The target is a DUF4156 domain-containing protein from Ignatzschineria.

Target sequence: MTKRLLFLSALASVVIMGCATQEAEWRVGHASRSEAIVEIYAEGVEGFKKIVTAPDTEADEEANKICQGWGMKGARLIDQRVDKSTKKENAPLVTVDYVKKYQCLE

Starting nanobody, numbered sequentially along the chain: QVQLVESGGGLVQAGGSLRLSCAASGSDISDNLVGWYRQAPGKQRELVAAILASGITFYADSVKGRFTLSRDNAKNTVYLQMNSLKPEDTAVYYCNVEADTPYWGQGTQVTVSS

Backbone model:
């Protein structure tokens, strides 16, 4: 079964489920067919523990699916940034978004 | 303008369980970052667990695998399930909601005896 096959995981019974690292999942953010732009992001919390995102290939795949669903050929990564929710020094937690910006290919 | 009331603390034997609640009023907190912190006597306040609006959770190494954070948006409440409690978990536990400004509850005491 291909990548990530994963079983559909519901499989807590997956014998090899490693618990060593918790990953932040990629999610769809801004998506605009008229601009041919898709942003894919992952959420984290700065100042607590280093966050590990899911593999970049999963973000690429999600962007490709969106562009192809709009009738375009796929997606090309054109920018990456980290957006912070606040710069306040006395905030106990700061949320961050790890953002990947894609251009759909005609 | 957000009021937070923590509850569920108390005295429990080592190995036992407690469920803390952080009930919010005055504003809906379903889209807010919520954190549970604890402070033992003579120690700095430390983050124990956090839940994002998306439902993603983060835990301190010292509690990972024993504590579970969850959110019930219908009740405007966040829960901290604490299992396999140890004496070193003894502290005052505080709920924090990050909105336009951070809001804190008054805390609930957890005491774990051996």
């Amino acid at each position: 079964m291909t990548k990530r096959l994963l079983f559909l995981s519901a499989l807590a019974s997956v014998v090899i489920m490693g618990c060593a690292t918790q990953e932040a999942e990629w999610r769809v953010g801004h998506a605009s067919r008229s601009e041919a732009i898709v942003e894919i992001y992952a959420e984290g919390v700065e100042g607590f523990k280093k966050i590990v995102t899911a593999p970049d290939t999963e973000a690429d795949e999600e962007a490709n699916k969106i562009c192809q669903g709009w009738g375009m050929k796929g997606a090309r990564l054109i920018d990456q940034r980290v957006d912070k929710s606040t710069k306040k020094e006395n905030a106990p937690l700061v949320t961050v978004d790890y953002v990947k910006k894609y251009q759909c290919l005609e | 303008q957000v009021q937070l009331v923590e509850s569920g603390g108390g005295l429990v034997q080592a190995g036992g369980s407690l469920r803390l609640s952080c009930a919010a009023s005055g504003s809906d907190i379903s889209d807010n970052l919520v954190g549970w912190y604890r402070q033992a006597p003579g120690k700095q306040r430390e983050l124990v667990a956090a839940i994002l609006a998306s439902g993603i959770t983060f835990y301190a190494d010292s509690v990972k695998g024993r504590f579970t954070l969850s959110r019930d948006n219908a009740k405007n409440t966040v829960y901290l399930q604490m299992n396999s409690l140890k004496p070193e978990d003894t502290a005052v536990y505080y709920c924090n909601v990050e909105a336009d400004t951070p809001y804190w509850g008054q805390g609930t005491q957890v005491t774990v005896s051996s």

All structures and binding changes here come from computational prediction, not from measurement.

## Variant 1: T57G

The binder's T57, in CDR2, hydrogen-bonds through its backbone to the target's Q22. Swapping it for glycine is predicted to strengthen binding, and T57G enters the working design. The bond survives, since it needs no side chain. Glycine may ease the local backbone geometry, but the contacts do not explain the gain.

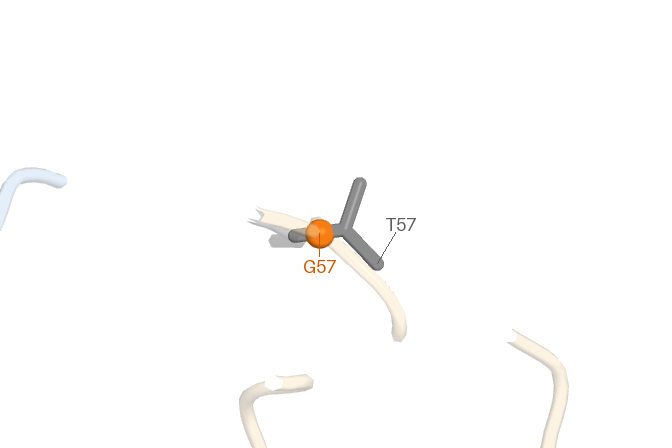
T57G, with the old binder overlaid on the new pose, the old side chain gray and the new residue orange; target residues are blue in close-ups, though none is near enough here. Throughout, dashed lines are the polar contacts of just the one model drawn; the discussion ignores those that don't recur across predictions.

## Variant 2: L33R/Y59K

In CDR1, L33 rests against the target's L93, while the backbone of Y59 in CDR2 bonds to the target's K49. Together the swaps give a large predicted loss. No reliable pose emerges. Arginine may suit the nonpolar contact poorly, but either new charge could be responsible.

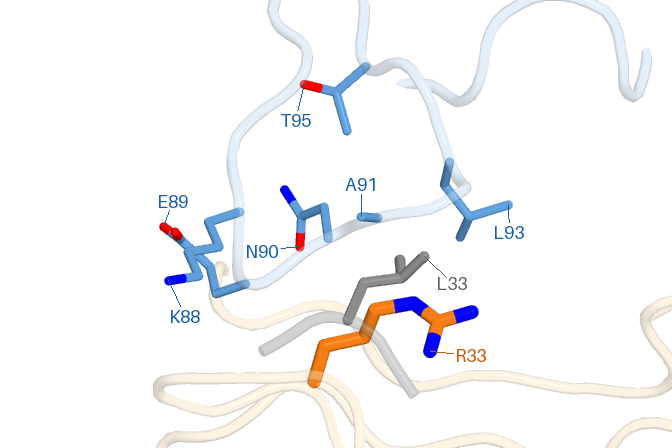
L33R beside target residues including K88, L93 and T95.

## Variant 3: F58Y

The ring of F58 in CDR2 lies against the target's Q22, G44, V45, F48 and I51. With tyrosine there, predicted binding is sharply reduced, and the binder cannot be placed with confidence. Only a hydroxyl has been added, suggesting that this largely nonpolar pocket lacks room or a bonding partner for it.

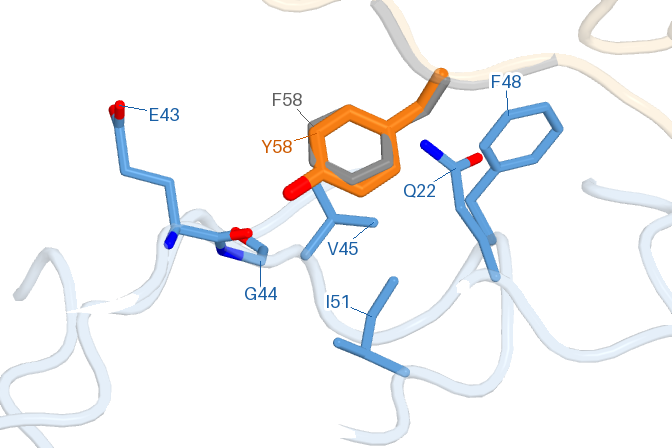
F58Y, overlaid on the earlier pose, with target residues Q22, G44, V45, F48 and I51.

## Variant 4: S54R/Y59F

S54 in CDR2 hydrogen-bonds to the target's E43, and Y59 makes its backbone bond to K49. The pair is predicted to be strongly deleterious, leaving no dependable pose. Arginine might pair with E43 in principle, yet could be too bulky here; its effect cannot be separated from that of Y59F.

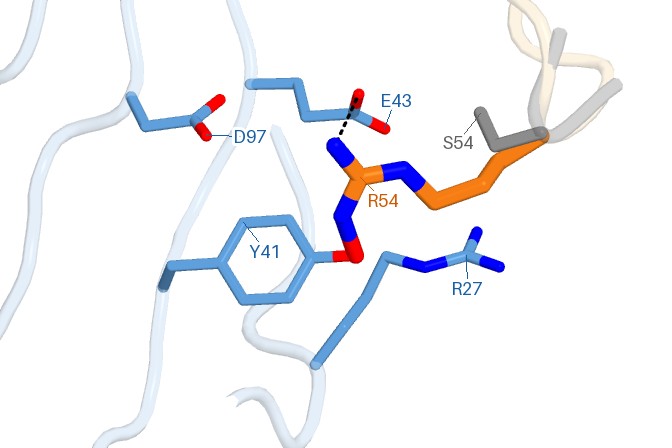
S54R with target residues R27, Y41, E43 and D97.

## Variant 5: L52R/E98M

L52 in CDR2 leans on the target's acidic E43, and E98 in CDR3 has a backbone bond to the target's K88. Predicted binding is improved, and both swaps join the working design.

R52 forms salt bridges with the target's E43 and D97, hydrogen-bonds to the backbone of G44 and V96, and lies along V45 and T95. M98 meets the target's L93, while the binder's D100 gains a salt bridge to K88. A positive charge between acids and a nonpolar chain against leucine both make chemical sense, though neither swap is tested alone.

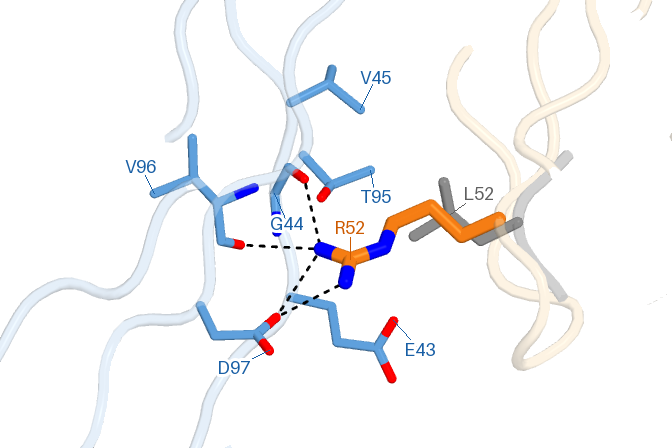
L52R with target residues E43, G44, V45, T95, V96 and D97.

## Variant 6: L33F/F58D

L33 touches the target's L93 and T95, and F58 occupies the pocket around V45 and F48. These swaps are predicted to weaken binding greatly, and no credible pose is found. Burying aspartate among nonpolar groups is probably costly, and the larger ring at 33 may add crowding.

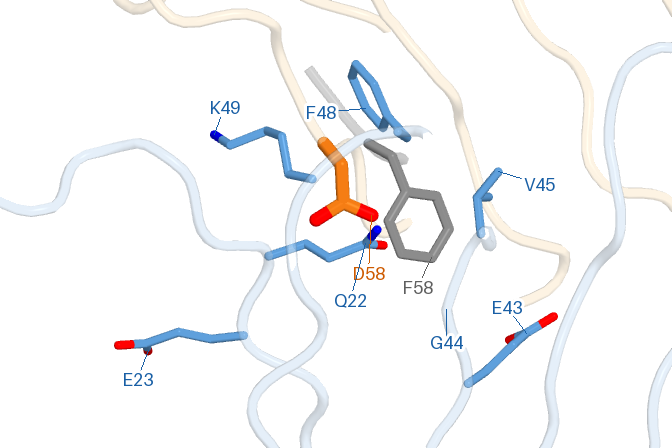
F58D with target residues including Q22, V45 and F48.

## Variant 7: L33I

Here the leucine against the target's L93 and T95 becomes its isomer. The swap is predicted to be neutral, so the working design keeps L33. Isoleucine retains those contacts and reaches V45. The binder's Y37, P102 and W104 engage the target's P92, while CDR2 loses its hold on R27 and the backbone bonds from G57 and Y59. These changes may roughly cancel.

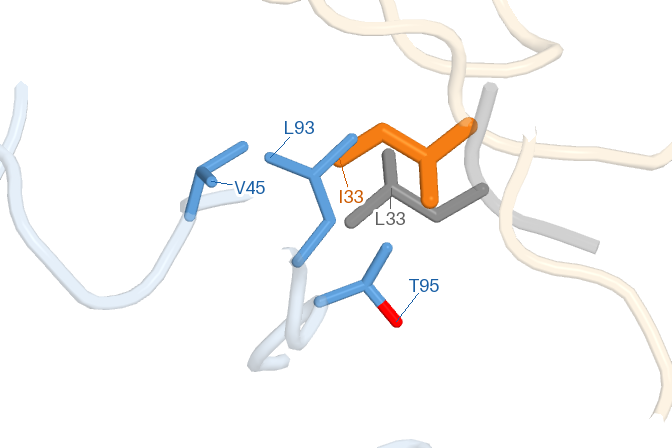
L33I with target residues V45, L93 and T95.

## Variant 8: F58G/M98G

This variant removes the side chains of F58, in its pocket, and M98, against the target's L93. A large predicted loss follows. G58 only grazes the target's F48, G98 makes no lasting contact, and the backbone bonds from G57 and Y59 disappear. The lost nonpolar packing probably outweighs the small contacts gained elsewhere.

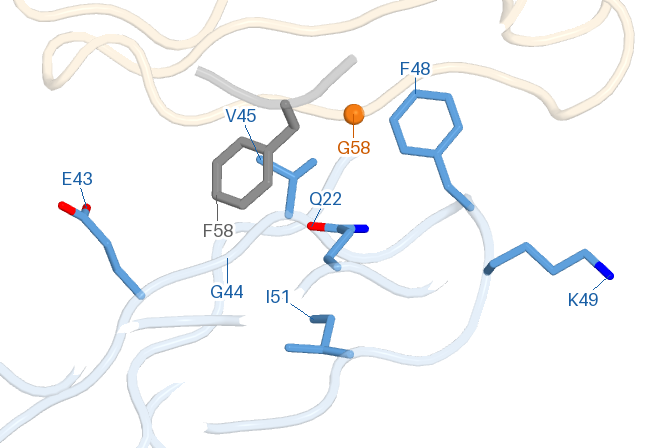
F58G with target residues including V45, F48 and I51.

## Variant 9: A50T/F58L

A50 in CDR2 just brushes the target's F48 and L93, near the pocket holding F58. Predicted binding is reduced. T50 remains a marginal contact, while L58 keeps the target's Q22, V45 and F48 but misses G44 and I51. The binder's G57, M98 and D100 also lose contacts. Leucine may underfill the pocket, although threonine could contribute to the loss.

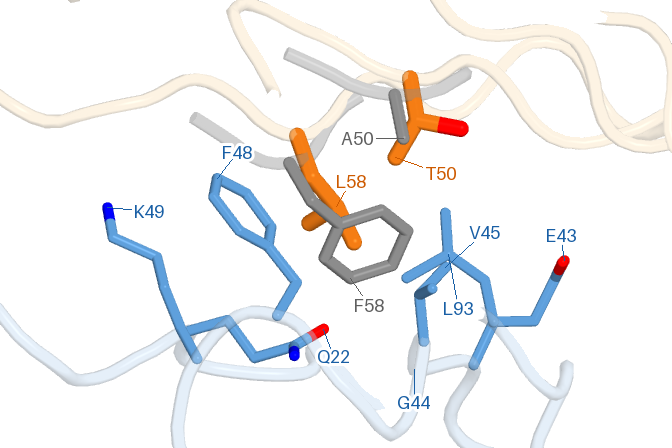
A50T/F58L with target residues including Q22, V45, F48 and L93.

## Variant 10: L33Y/Y59W

L33 sits against the target's L93 and T95, and the Y59 backbone now bonds to both Q22 and K49. Enlarging both residues is predicted to weaken binding severely. The pose becomes uncertain; crowding at either position is a plausible cause.

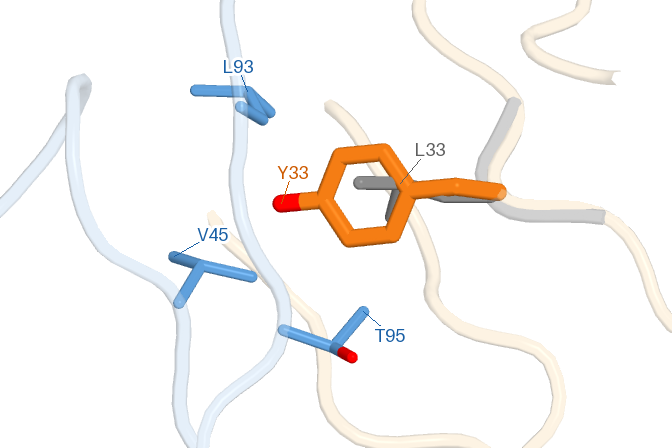
L33Y, overlaid on the earlier pose, with target residues V45, L93 and T95.

## Variant 11: I56H/Y59L

I56 in CDR2 lies against the target's R27 and E43, while Y59 bonds to Q22 and K49. The result is a predicted loss. H56 hydrogen-bonds to E43 but gives up the packing, and L59 keeps only the bond to Q22. The binder's A60 leaves F48, and D100 loses its salt bridge. The new bond and some added packing elsewhere apparently fail to compensate.

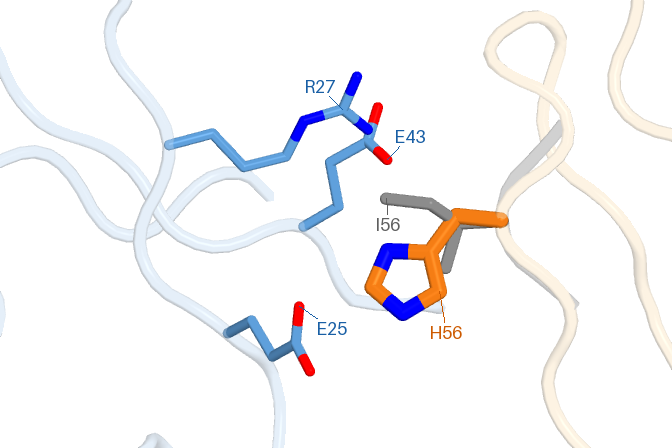
I56H with target residues E25, R27 and E43.

## Variant 12: S54D/Y59P

S54 bonds to the target's E43, and Y59 to Q22 and K49. This combination is predicted to be highly deleterious, with no trustworthy pose. Either swap could be the cause: aspartate puts a negative charge beside E43, and proline has no backbone NH to donate.

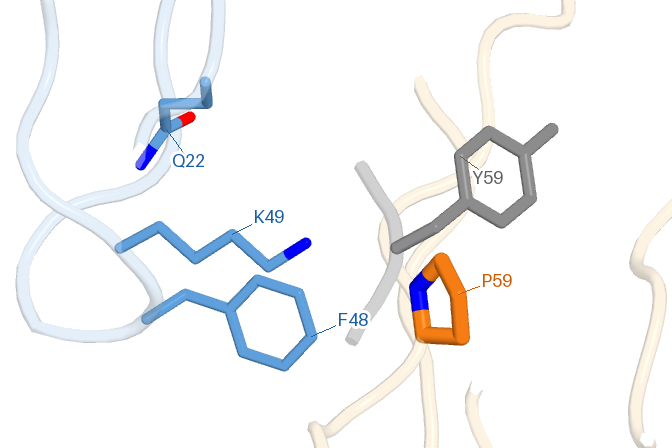
Y59P with target residues Q22, F48 and K49.

## Variant 13: A50S

A50 makes only faint contact with the target's F48 and L93. With serine, predicted binding is greatly reduced and the binder finds no convincing placement. A hydroxyl may be unwelcome beside these nonpolar residues, but the threonine variant kept a pose, so the contacts do not explain a loss this large.

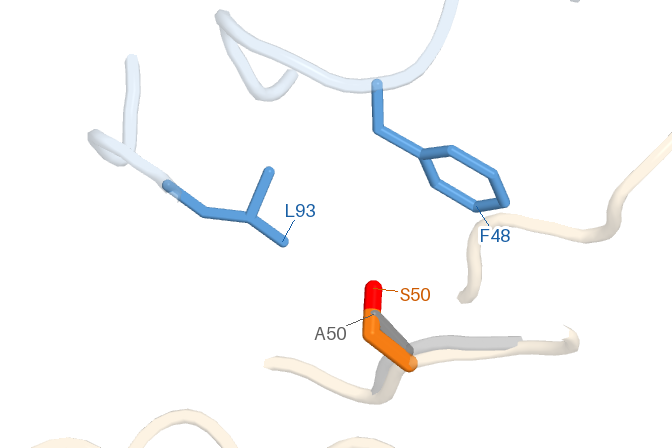
A50S, overlaid on the earlier pose, with target residues F48 and L93.

## Variant 14: N96T/V97P

Neither N96 nor V97, in the binder's CDR3, touches the target consistently. The pair yields a predicted gain and is carried into the working design. The new residues also lack stable contacts, but the binder's P102 shifts from the target's N90 to P92. The effect may be indirect, perhaps through the shape of the loop, and cannot be assigned to either swap.

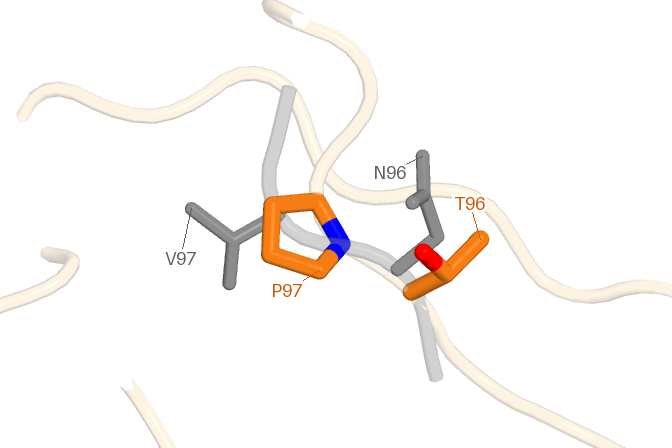
N96T/V97P, with no target residue near enough to be drawn.

## Variant 15: D100T

D100 in CDR3 lies against the target's K88 and forms a salt bridge with it. Predicted binding is essentially unchanged, and D100 stays. T100 only skims the target's K88 and N90 to P92, while the binder's T101 gains a hydrogen bond to the E89 backbone. The salt bridge may contribute little, or the new bond may replace it.

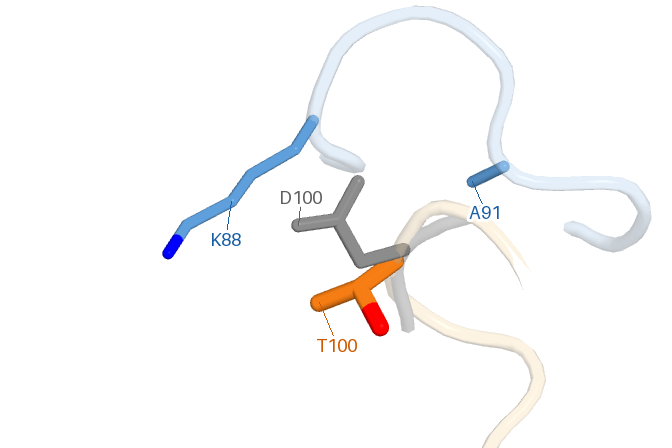
D100T with target residues K88 and A91.

## Variant 16: F58K/M98Y

F58 fills its pocket, and M98 now contacts the target's P92 and L93. The swaps bring a large predicted loss. K58 reaches the target's Q22, V45 and F48 but not G44 or I51, and Y98 makes no persistent contact. The G57 bond and D100 salt bridge also go. A charge in the pocket and lost packing at 98 probably both matter.

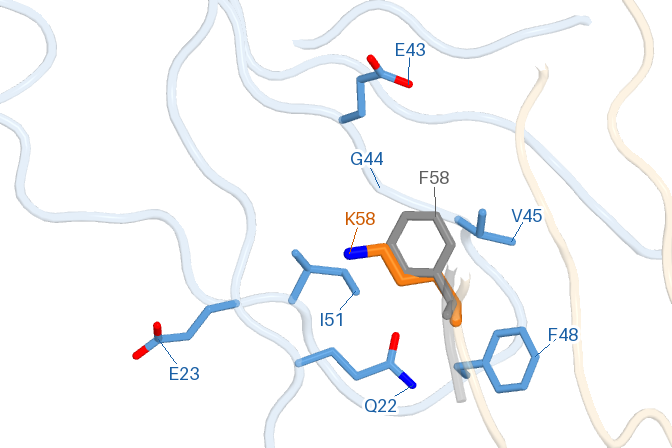
F58K with target residues including Q22, V45, F48 and I51.

## What the target wants from a binder

The best design is variant 14, carrying L52R/T57G/N96T/V97P/E98M. Its predicted binding is much stronger than that of the starting nanobody, with moderate confidence in the modelled interface.

Final sequence: QVQLVESGGGLVQAGGSLRLSCAASGSDISDNLVGWYRQAPGKQRELVAAIRASGIGFYADSVKGRFTLSRDNAKNTVYLQMNSLKPEDTAVYYCTPMADTPYWGQGTQVTVSS

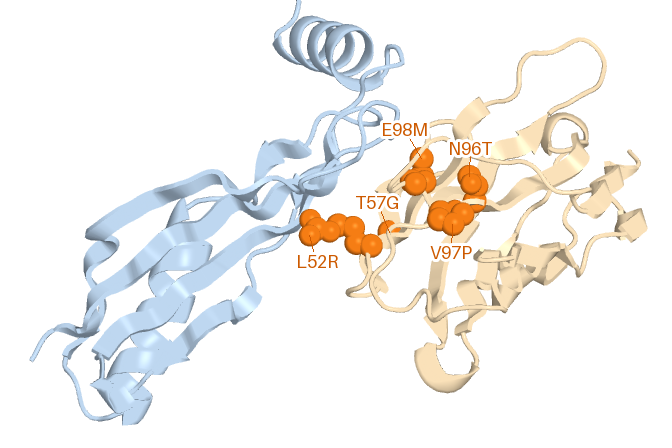
The final complex, with the target pale blue, the binder pale orange and side chains that differ from the start as orange spheres.

The predictions favor an interface centered on CDR2. Position 58 wants phenylalanine against the target's G44, V45, F48 and I51; every variant replacing it fares worse, including tyrosine alone. Arginine suits position 52, between the target's E43 and D97, and glycine is preferred to threonine at 57. A50, S54, I56 and Y59 are best kept, although only position 50 is tested alone.

Around the target's P92, L93 and T95, the predictions favor medium-sized nonpolar side chains: leucine or isoleucine at binder position 33 and methionine at 98, the latter supported only in combination. Framework residues L47 and A60 cover the target's F48, and D61 pairs with K49. In CDR3, T96 and P97 are favored together, while 100 accepts aspartate or threonine.

The changes to avoid are a hydroxyl, a charge or a smaller side chain at 58, serine at 50 and, on the weaker evidence of paired swaps, aromatic or charged residues at 33 and charges at 54.